# Reading a nanobody interface on a DUF35 protein

The target is a DUF35 domain-containing protein from an unclassified Novosphingobium, and the sequence may cover just one of its domains. Its site includes a strand from Glu52 to Leu56, the loop continuing through Phe58, strand residues Glu112 and Glu114, and a loop from Glu100 to Leu105.

Target sequence: MMYVSAVTPFAHKSESADVTVTDGQYHCRAFSYPCHAVEGEVVTEPLQLFDEAICLMFEDAEPRIESTGDVGFRHFGVAKVLDVENDLLSVGELIFQVGELPRGLAVGDAVEFECVRIDLR

Starting nanobody: EVQLVESGGGLVQAGESLRLSCAASGSISSNAIYGWYRQPPGKQREGVAAININGRTNYAESVKGRFAISKANAKNTVYLQMNSLRPEDTAVYYCKVFTRAGNYWGQGTQVTVSS

Predicted structure:
Amino acid sequence: MMYVSAVTPFAHKSESADVTVTDGQYHCRAFSYPCHAVEGEVVTEPLQLFDEAICLMFEDAEPRIESTGDVGFRHFGVAKVLDVENDLLSVGELIFQVGELPRGLAVGDAVEFECVRIDLR
Amino acid sequence: EVQLVESGGGLVQAGESLRLSCAASGSISSNAIYGWYRQPPGKQREGVAAININGRTNYAESVKGRFAISKANAKNTVYLQMNSLRPEDTAVYYCKVFTRAGNYWGQGTQVTVSS
């Protein structure tokens, strides 16, 4: 399962926040607005990748996800295609929705991805 | 519909280079992934290289350091620069694109590397 492990509002009384989501092995930083997330809360909906790009991989690689950039919201990772019809990728038990997966991909394919940020809705 | 046309194949000696081109036409989504595949004589088709819209590339281990995939976005053309060719690189090379509508293959171009 994936859950909220930290919530940091960007400013005092801000409705937007930096939310850490984890499955106990992997984690990512998500932007949330309006943020209703509470530390310890189970996340039941996929996280949304924003401005993402994907590339197919030809060799086995361990899943991974890293935050980058000046403010840490840009991410890069290695994921598996979880569901082509619903546009889902997974890193461990972290579940991400992309805008439109190419339909020629298959469930279980390894892909690299990058995105400008991850959104918690 | 997407059409792919490969060119640049031929007969070369081991150690030489070739550059393959794949011209793509039709409506192609911005999240498309382009790839090169090859089918050696008597073997199954295998992946060689892939590139996405942002220029991120991935390669099969057997070609890393020798082959380079690139894309000219304005021309909608994908290239495969093949250096230090070996007899085992002999194959029909295919261009492929993965799109939202499906995947599409070119007709292939023969590359033969003699020792």

Numbering is sequential along each chain, with no antibody scheme. All structures and binding outcomes here are predictions, without affinity measurements behind them. Each round mutates the reference, the best design so far. Mutations are always the nanobody's, and target residues are marked as such.

## CDR2 and the target's strands

What does Asn58His do in CDR2? It brings a predicted gain and becomes the reference. Asparagine hydrogen-bonds to the target's Glu112 and Leu56 backbone and touches its Met57. Histidine gives up the backbone bond but keeps the one to Glu112, while resting against target Cys55, Leu56 and Met57. A polar ring that covers more surface probably suits this spot, even though the nanobody's Arg56 loses touch with target Cys55.

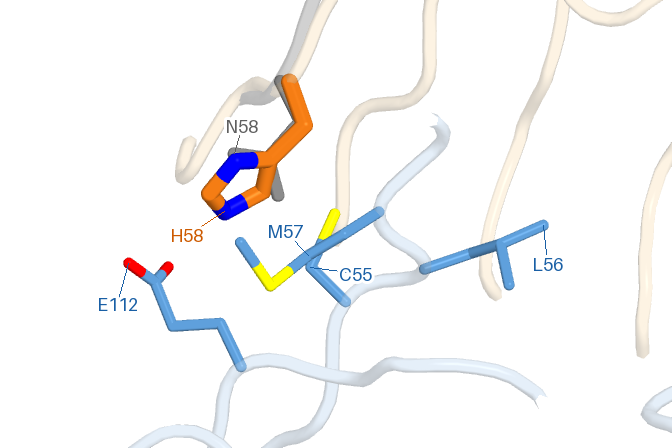
Asn58His beside target Cys55, Leu56, Met57 and Glu112, with the old side chain gray, the new one orange and the target blue. Each close-up shows one of several predicted models, with close polar atoms joined by dashes; a bond that most other predictions lack is treated as absent in the text.

How does Ala50Asp + Phe98Tyr + Arg100His + Asn103Ser fare? The calculation strongly disfavors it and finds no reliable placement for the nanobody. In the reference, Ala50 meets target Phe58, Phe98 covers target Leu56 and Leu105, and Arg100 pairs with target Asp87. Added polarity at hydrophobic contacts could be costly, as could losing the salt bridge.

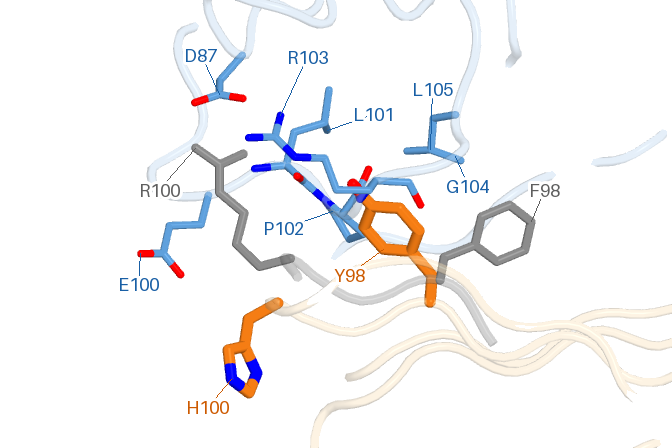
Phe98Tyr and Arg100His, overlaid on the reference pose, near target Asp87 and Glu100 through Leu105.

What about Ile51Met + Arg56His + His58Arg + Phe98Gln? The predicted loss is large, and the binding geometry is uncertain. The set replaces both Arg56 and His58, which engage target Glu112, and trades the hydrophobic ring of Phe98 for an amide. Any of these might contribute.

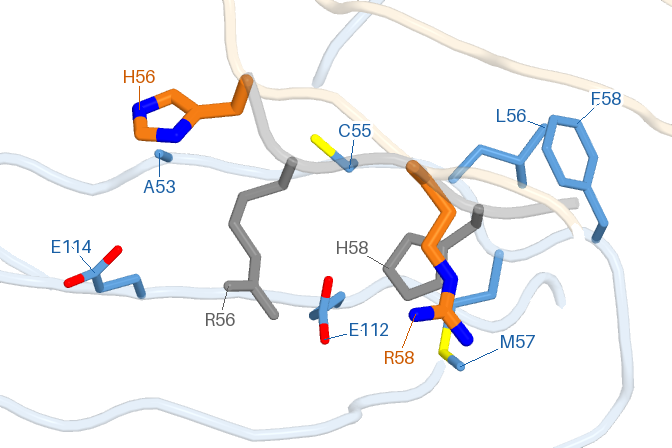
His58Arg and Arg56His near target Cys55, Leu56, Met57 and Glu112.

## The acidic edge and neighboring contacts

Where does Tyr34Phe + Asn54Arg + Ala101Gly + Asn103Pro lead? It is favored by the calculation and becomes the reference. Asn54 offers a hydrogen bond to target Glu114, whereas the longer, positive arginine forms salt bridges with target Glu114 and Asp51, bonds to that aspartate's backbone and lies against target Ala53.

In CDR3, Pro103 keeps asparagine's contacts with target Arg103 and Gly104. Position 101 only grazes the target, and position 34 in CDR1 has no lasting contact. Asn31 and Phe98 now reach target Pro102, while Arg100 exchanges its salt bridge to target Asp87 for one to target Glu100. Charge matching at position 54 is a plausible explanation, but the gain belongs to the whole set.

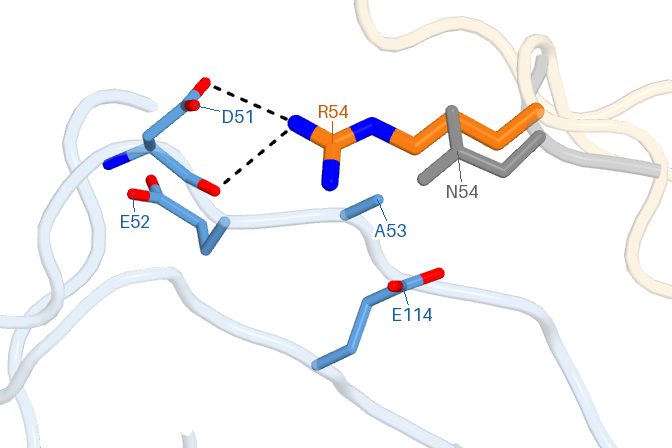
Asn54Arg beside target Asp51, Glu52, Ala53 and Glu114.

How is Ile51Leu + His58Trp + Phe98Gly + Thr99Leu received? It is heavily disfavored, with no trustworthy model of the complex. Glycine removes the ring spanning target Leu56 and the Pro102 to Leu105 stretch, and tryptophan may be too bulky for His58's place.

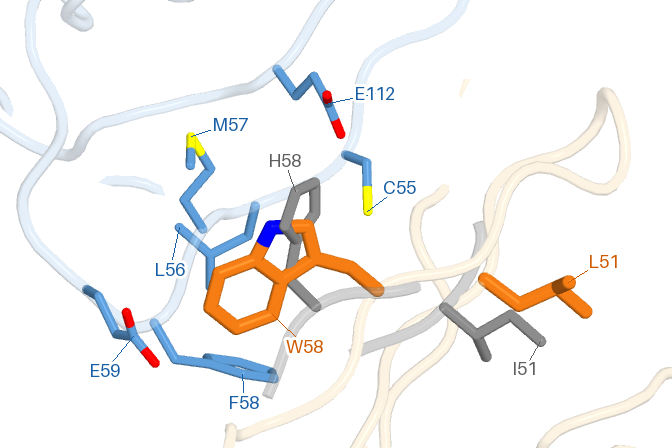
His58Trp and Ile51Leu near target Cys55 through Glu59 and Glu112.

And Ile33Val + Asn52Asp + Arg56Lys + Gly101Arg? This is a large predicted loss, leaving the pose unresolved. In the reference, Ile33 and Asn52 both sit against target Ile54 and Cys55, and Asn52 hydrogen-bonds to the backbone of that Ile54. Valine has less reach, and aspartate cannot donate a hydrogen bond as an amide can, though neither effect is isolated.

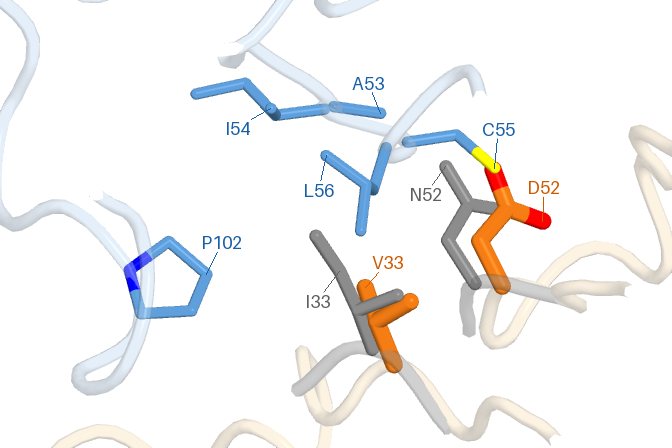
Ile33Val and Asn52Asp near target Ile54, Cys55 and Pro102.

What happens with Ile51Val alone? The prediction is essentially unchanged, so the reference stays. Both side chains merely brush target Cys55, suggesting that the missing methyl group does little at the interface.

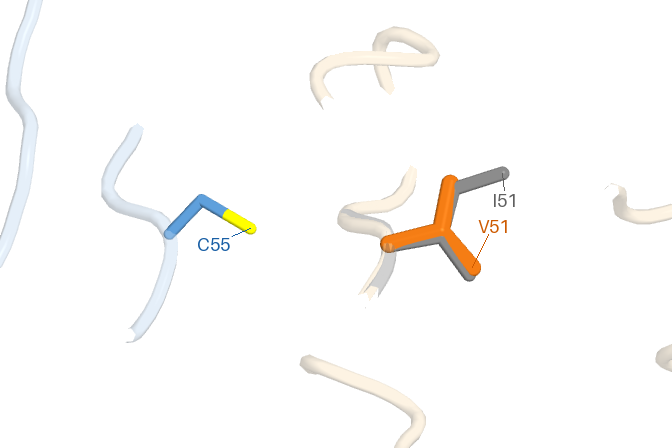
Ile51Val beside target Cys55.

And next door, with Asn52Leu? The calculation strongly disfavors it and cannot settle on a binding mode. Leucine is close to asparagine in size, but its side chain cannot hydrogen-bond to the backbone of target Ile54. Because this mutation comes alone, it is good evidence that the polar amide matters.

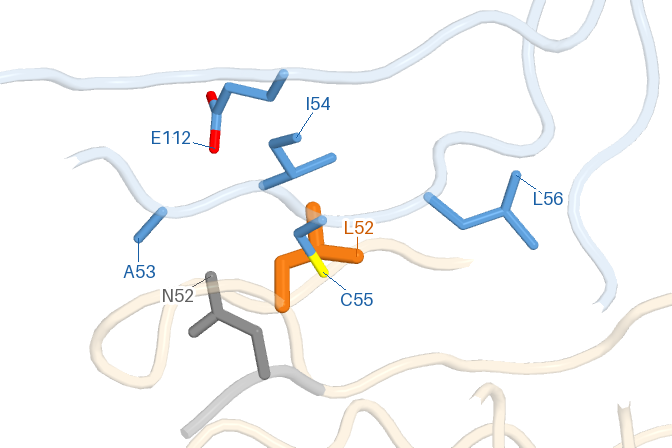
Asn52Leu, overlaid on the reference pose, near target Ala53 through Leu56 and Glu112.

## CDR3 and the target's Pro102 loop

What comes of Arg56Gln + Tyr59Phe + Phe98Tyr + Gly102Arg? A steep predicted loss follows, without a dependable pose. Glutamine cannot keep Arg56's salt bridge to target Glu112, tyrosine adds a hydroxyl at a hydrophobic contact, and the new arginine brings positive charge near target Arg103. Their effects cannot be separated.

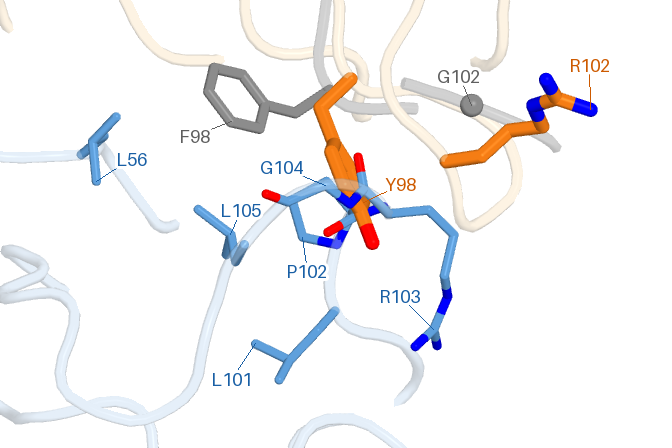
Phe98Tyr and Gly102Arg, overlaid on the reference pose, near target Leu56 and Leu101 through Leu105.

Does Thr99Val change anything? The calculation rates it about level with the reference, which is kept. Position 99 hydrogen-bonds to target Arg103 backbone to backbone, and valine preserves that bond without threonine's hydroxyl.

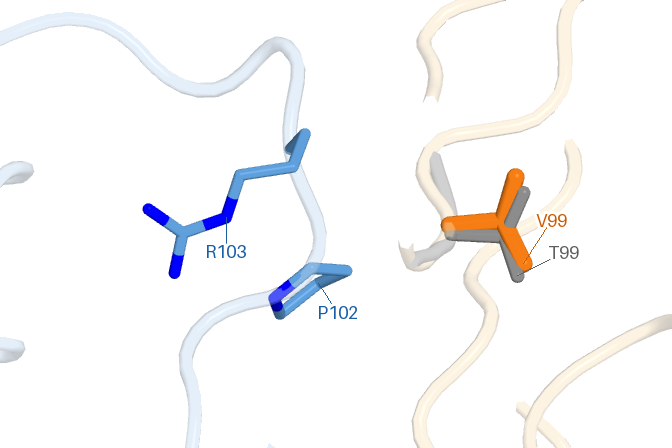
Thr99Val beside target Pro102 and Arg103.

How does His58Asn + Phe98Gly + Arg100Ala + Pro103Asp compare? It is strongly disfavored by the calculation. Asn58 returns to its original, narrower set of contacts. Gly98 only skims target Pro102, Ala100 touches target Glu100 without a salt bridge, and Asp103 makes only faint contact with target Gly104. The loss probably reflects this general thinning of the interface.

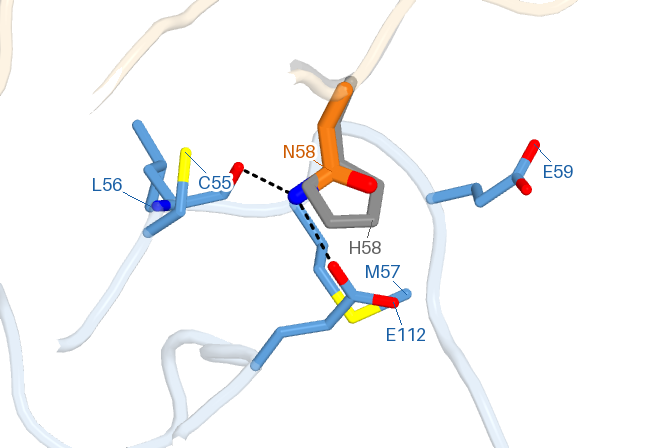
His58Asn near target Cys55, Leu56, Met57 and Glu112.

What does Phe98Ile do by itself? It gives a clear predicted loss. Isoleucine still meets target Pro102, Gly104 and Leu105, but no longer reaches target Leu56 or Arg103. His58 also loses target Leu56, and Ile33 loses target Pro102. Hydrophobicity alone seems insufficient: the broad ring apparently bridges the target's strand and loop.

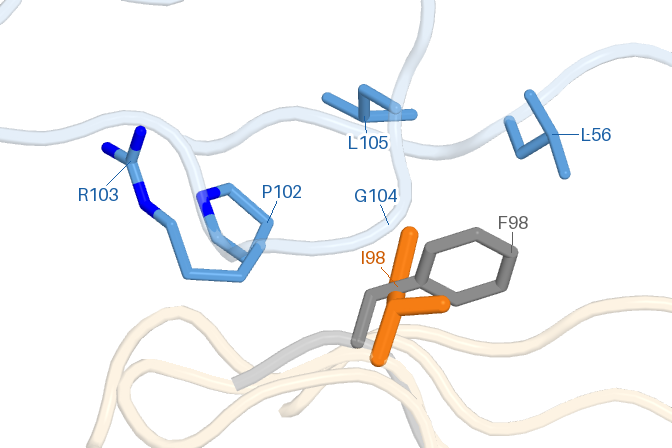
Phe98Ile near target Leu56 and Pro102 through Leu105.

## Across the three CDRs

How does Asn31Lys + His58Phe + Thr99Asp + Gly102Asp perform? The predicted loss is large. Lys31 gains a salt bridge to target Glu52, but gives up asparagine's bond to the target's Glu100 backbone and its contact with target Pro102. The nanobody's new Phe58 leans on target Met57 and Phe58, with no hydrogen bond to target Glu112. Asp99 keeps its backbone bond, Asp102 makes no stable contact, and Asn52 no longer nestles against target Ile54 and Cys55. The new salt bridge seems unable to offset these changes.

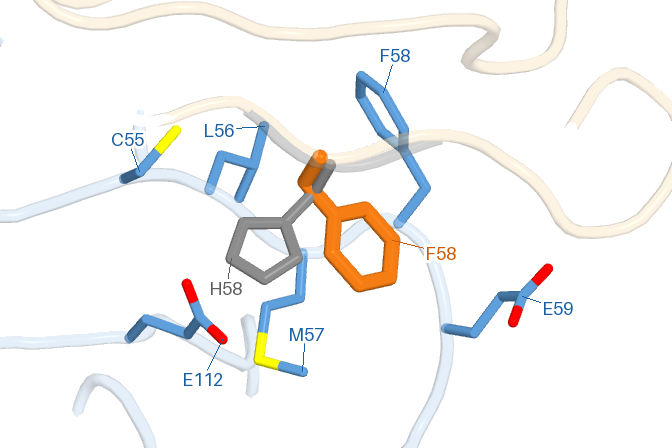
His58Phe near target Cys55 through Glu59 and Glu112.

What about Ile33Trp + Ala50Asp + Arg56Lys + Lys96Arg? It is sharply disfavored, and no convincing complex emerges. Tryptophan may crowd Ile33's space between target Ile54 and Pro102, while aspartate would put a charge against target Phe58. Neither is tested alone.

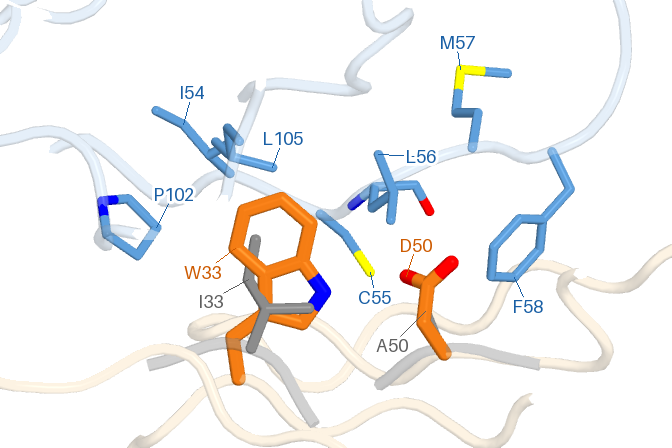
Ile33Trp and Ala50Asp, overlaid on the reference pose, near target Ile54 through Phe58 and Pro102.

Where does Asn31Ile + Arg56Asn + His58Trp + Pro103Gln land? It is another large predicted loss, with the nanobody's placement in doubt. Isoleucine lacks the amide that bonds to the target's Glu100 backbone, and both partners of target Glu112 are replaced. Lost polar contacts are a plausible cause.

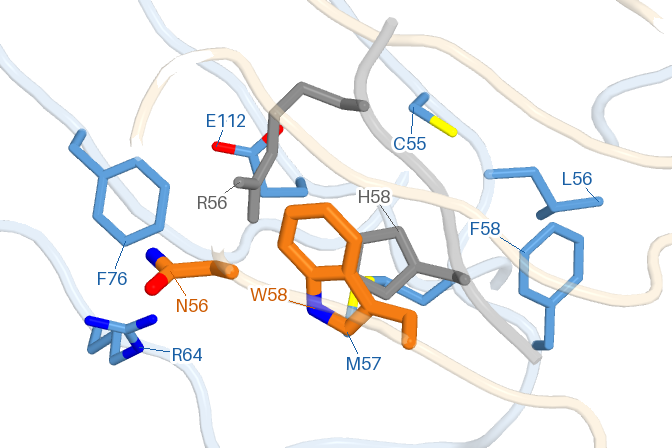
His58Trp and Arg56Asn near target Cys55 through Phe58, Phe76 and Glu112.

## CDR3 beside the target's Arg103

What is the effect of Thr99Ser? There is no appreciable predicted change, and the reference stands. Like threonine and valine, serine keeps the backbone bond to target Arg103, so the choice among these small side chains appears unimportant.

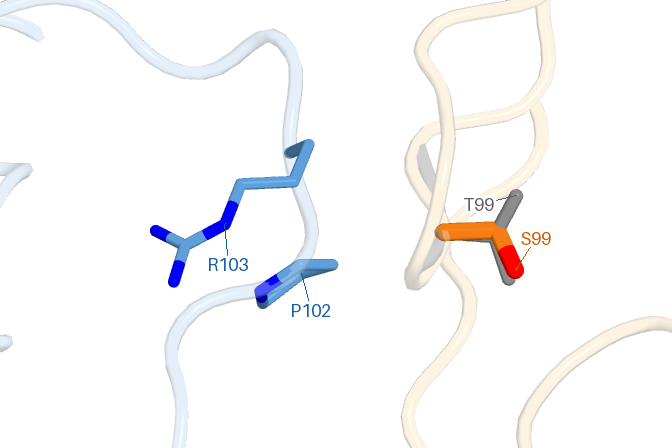
Thr99Ser beside target Pro102 and Arg103.

And Arg100Tyr? The calculation finds it roughly equivalent, and arginine is retained. Tyrosine gives up the salt bridge to target Glu100 and only lightly touches that residue and target Arg103. Ile33 picks up target Leu56 while Asn31 loses target Pro102. The salt bridge appears dispensable, although these shifts could mask a cost.

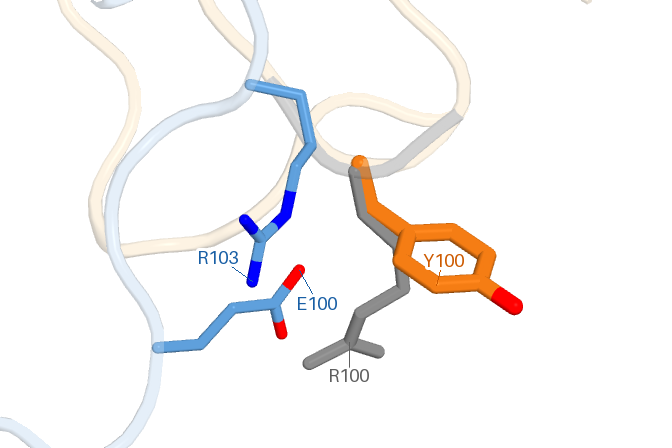
Arg100Tyr beside target Glu100 and Arg103.

## The whole interface

The best design combines the first and fourth rounds, carrying Tyr34Phe + Asn54Arg + Asn58His + Ala101Gly + Asn103Pro. It is a large predicted gain over the start, and its interface is modelled with confidence.

Final nanobody: EVQLVESGGGLVQAGESLRLSCAASGSISSNAIFGWYRQPPGKQREGVAAINIRGRTHYAESVKGRFAISKANAKNTVYLQMNSLRPEDTAVYYCKVFTRGGPYWGQGTQVTVSS

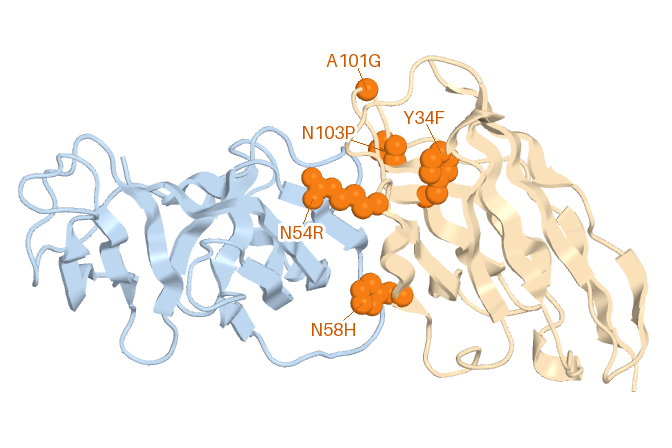
The final complex, with the target pale blue, the nanobody pale orange and side chains that differ from the start as orange spheres.

The predictions favor a nanobody that grips the target's strand and neighboring loop together. Single mutations support an amide at 52 for the target's Ile54 backbone, a histidine at 58 that combines surface contact with a bond to target Glu112, and a phenylalanine at 98 spanning target Leu56 and the Pro102 loop.

With less direct evidence, they favor arginines at 54 and 56 facing target Asp51, Glu114 and Glu112, along with Asn31, Ile33, a small nonpolar residue at 50 and Pro103. Positions 51, 99 and 100 tolerate the single substitutions tried. The changes to avoid are a hydrophobic replacement for Asn52, a smaller side chain at 98 and, more tentatively, a charge at 50 or mutations that strip target Glu112 of its partners.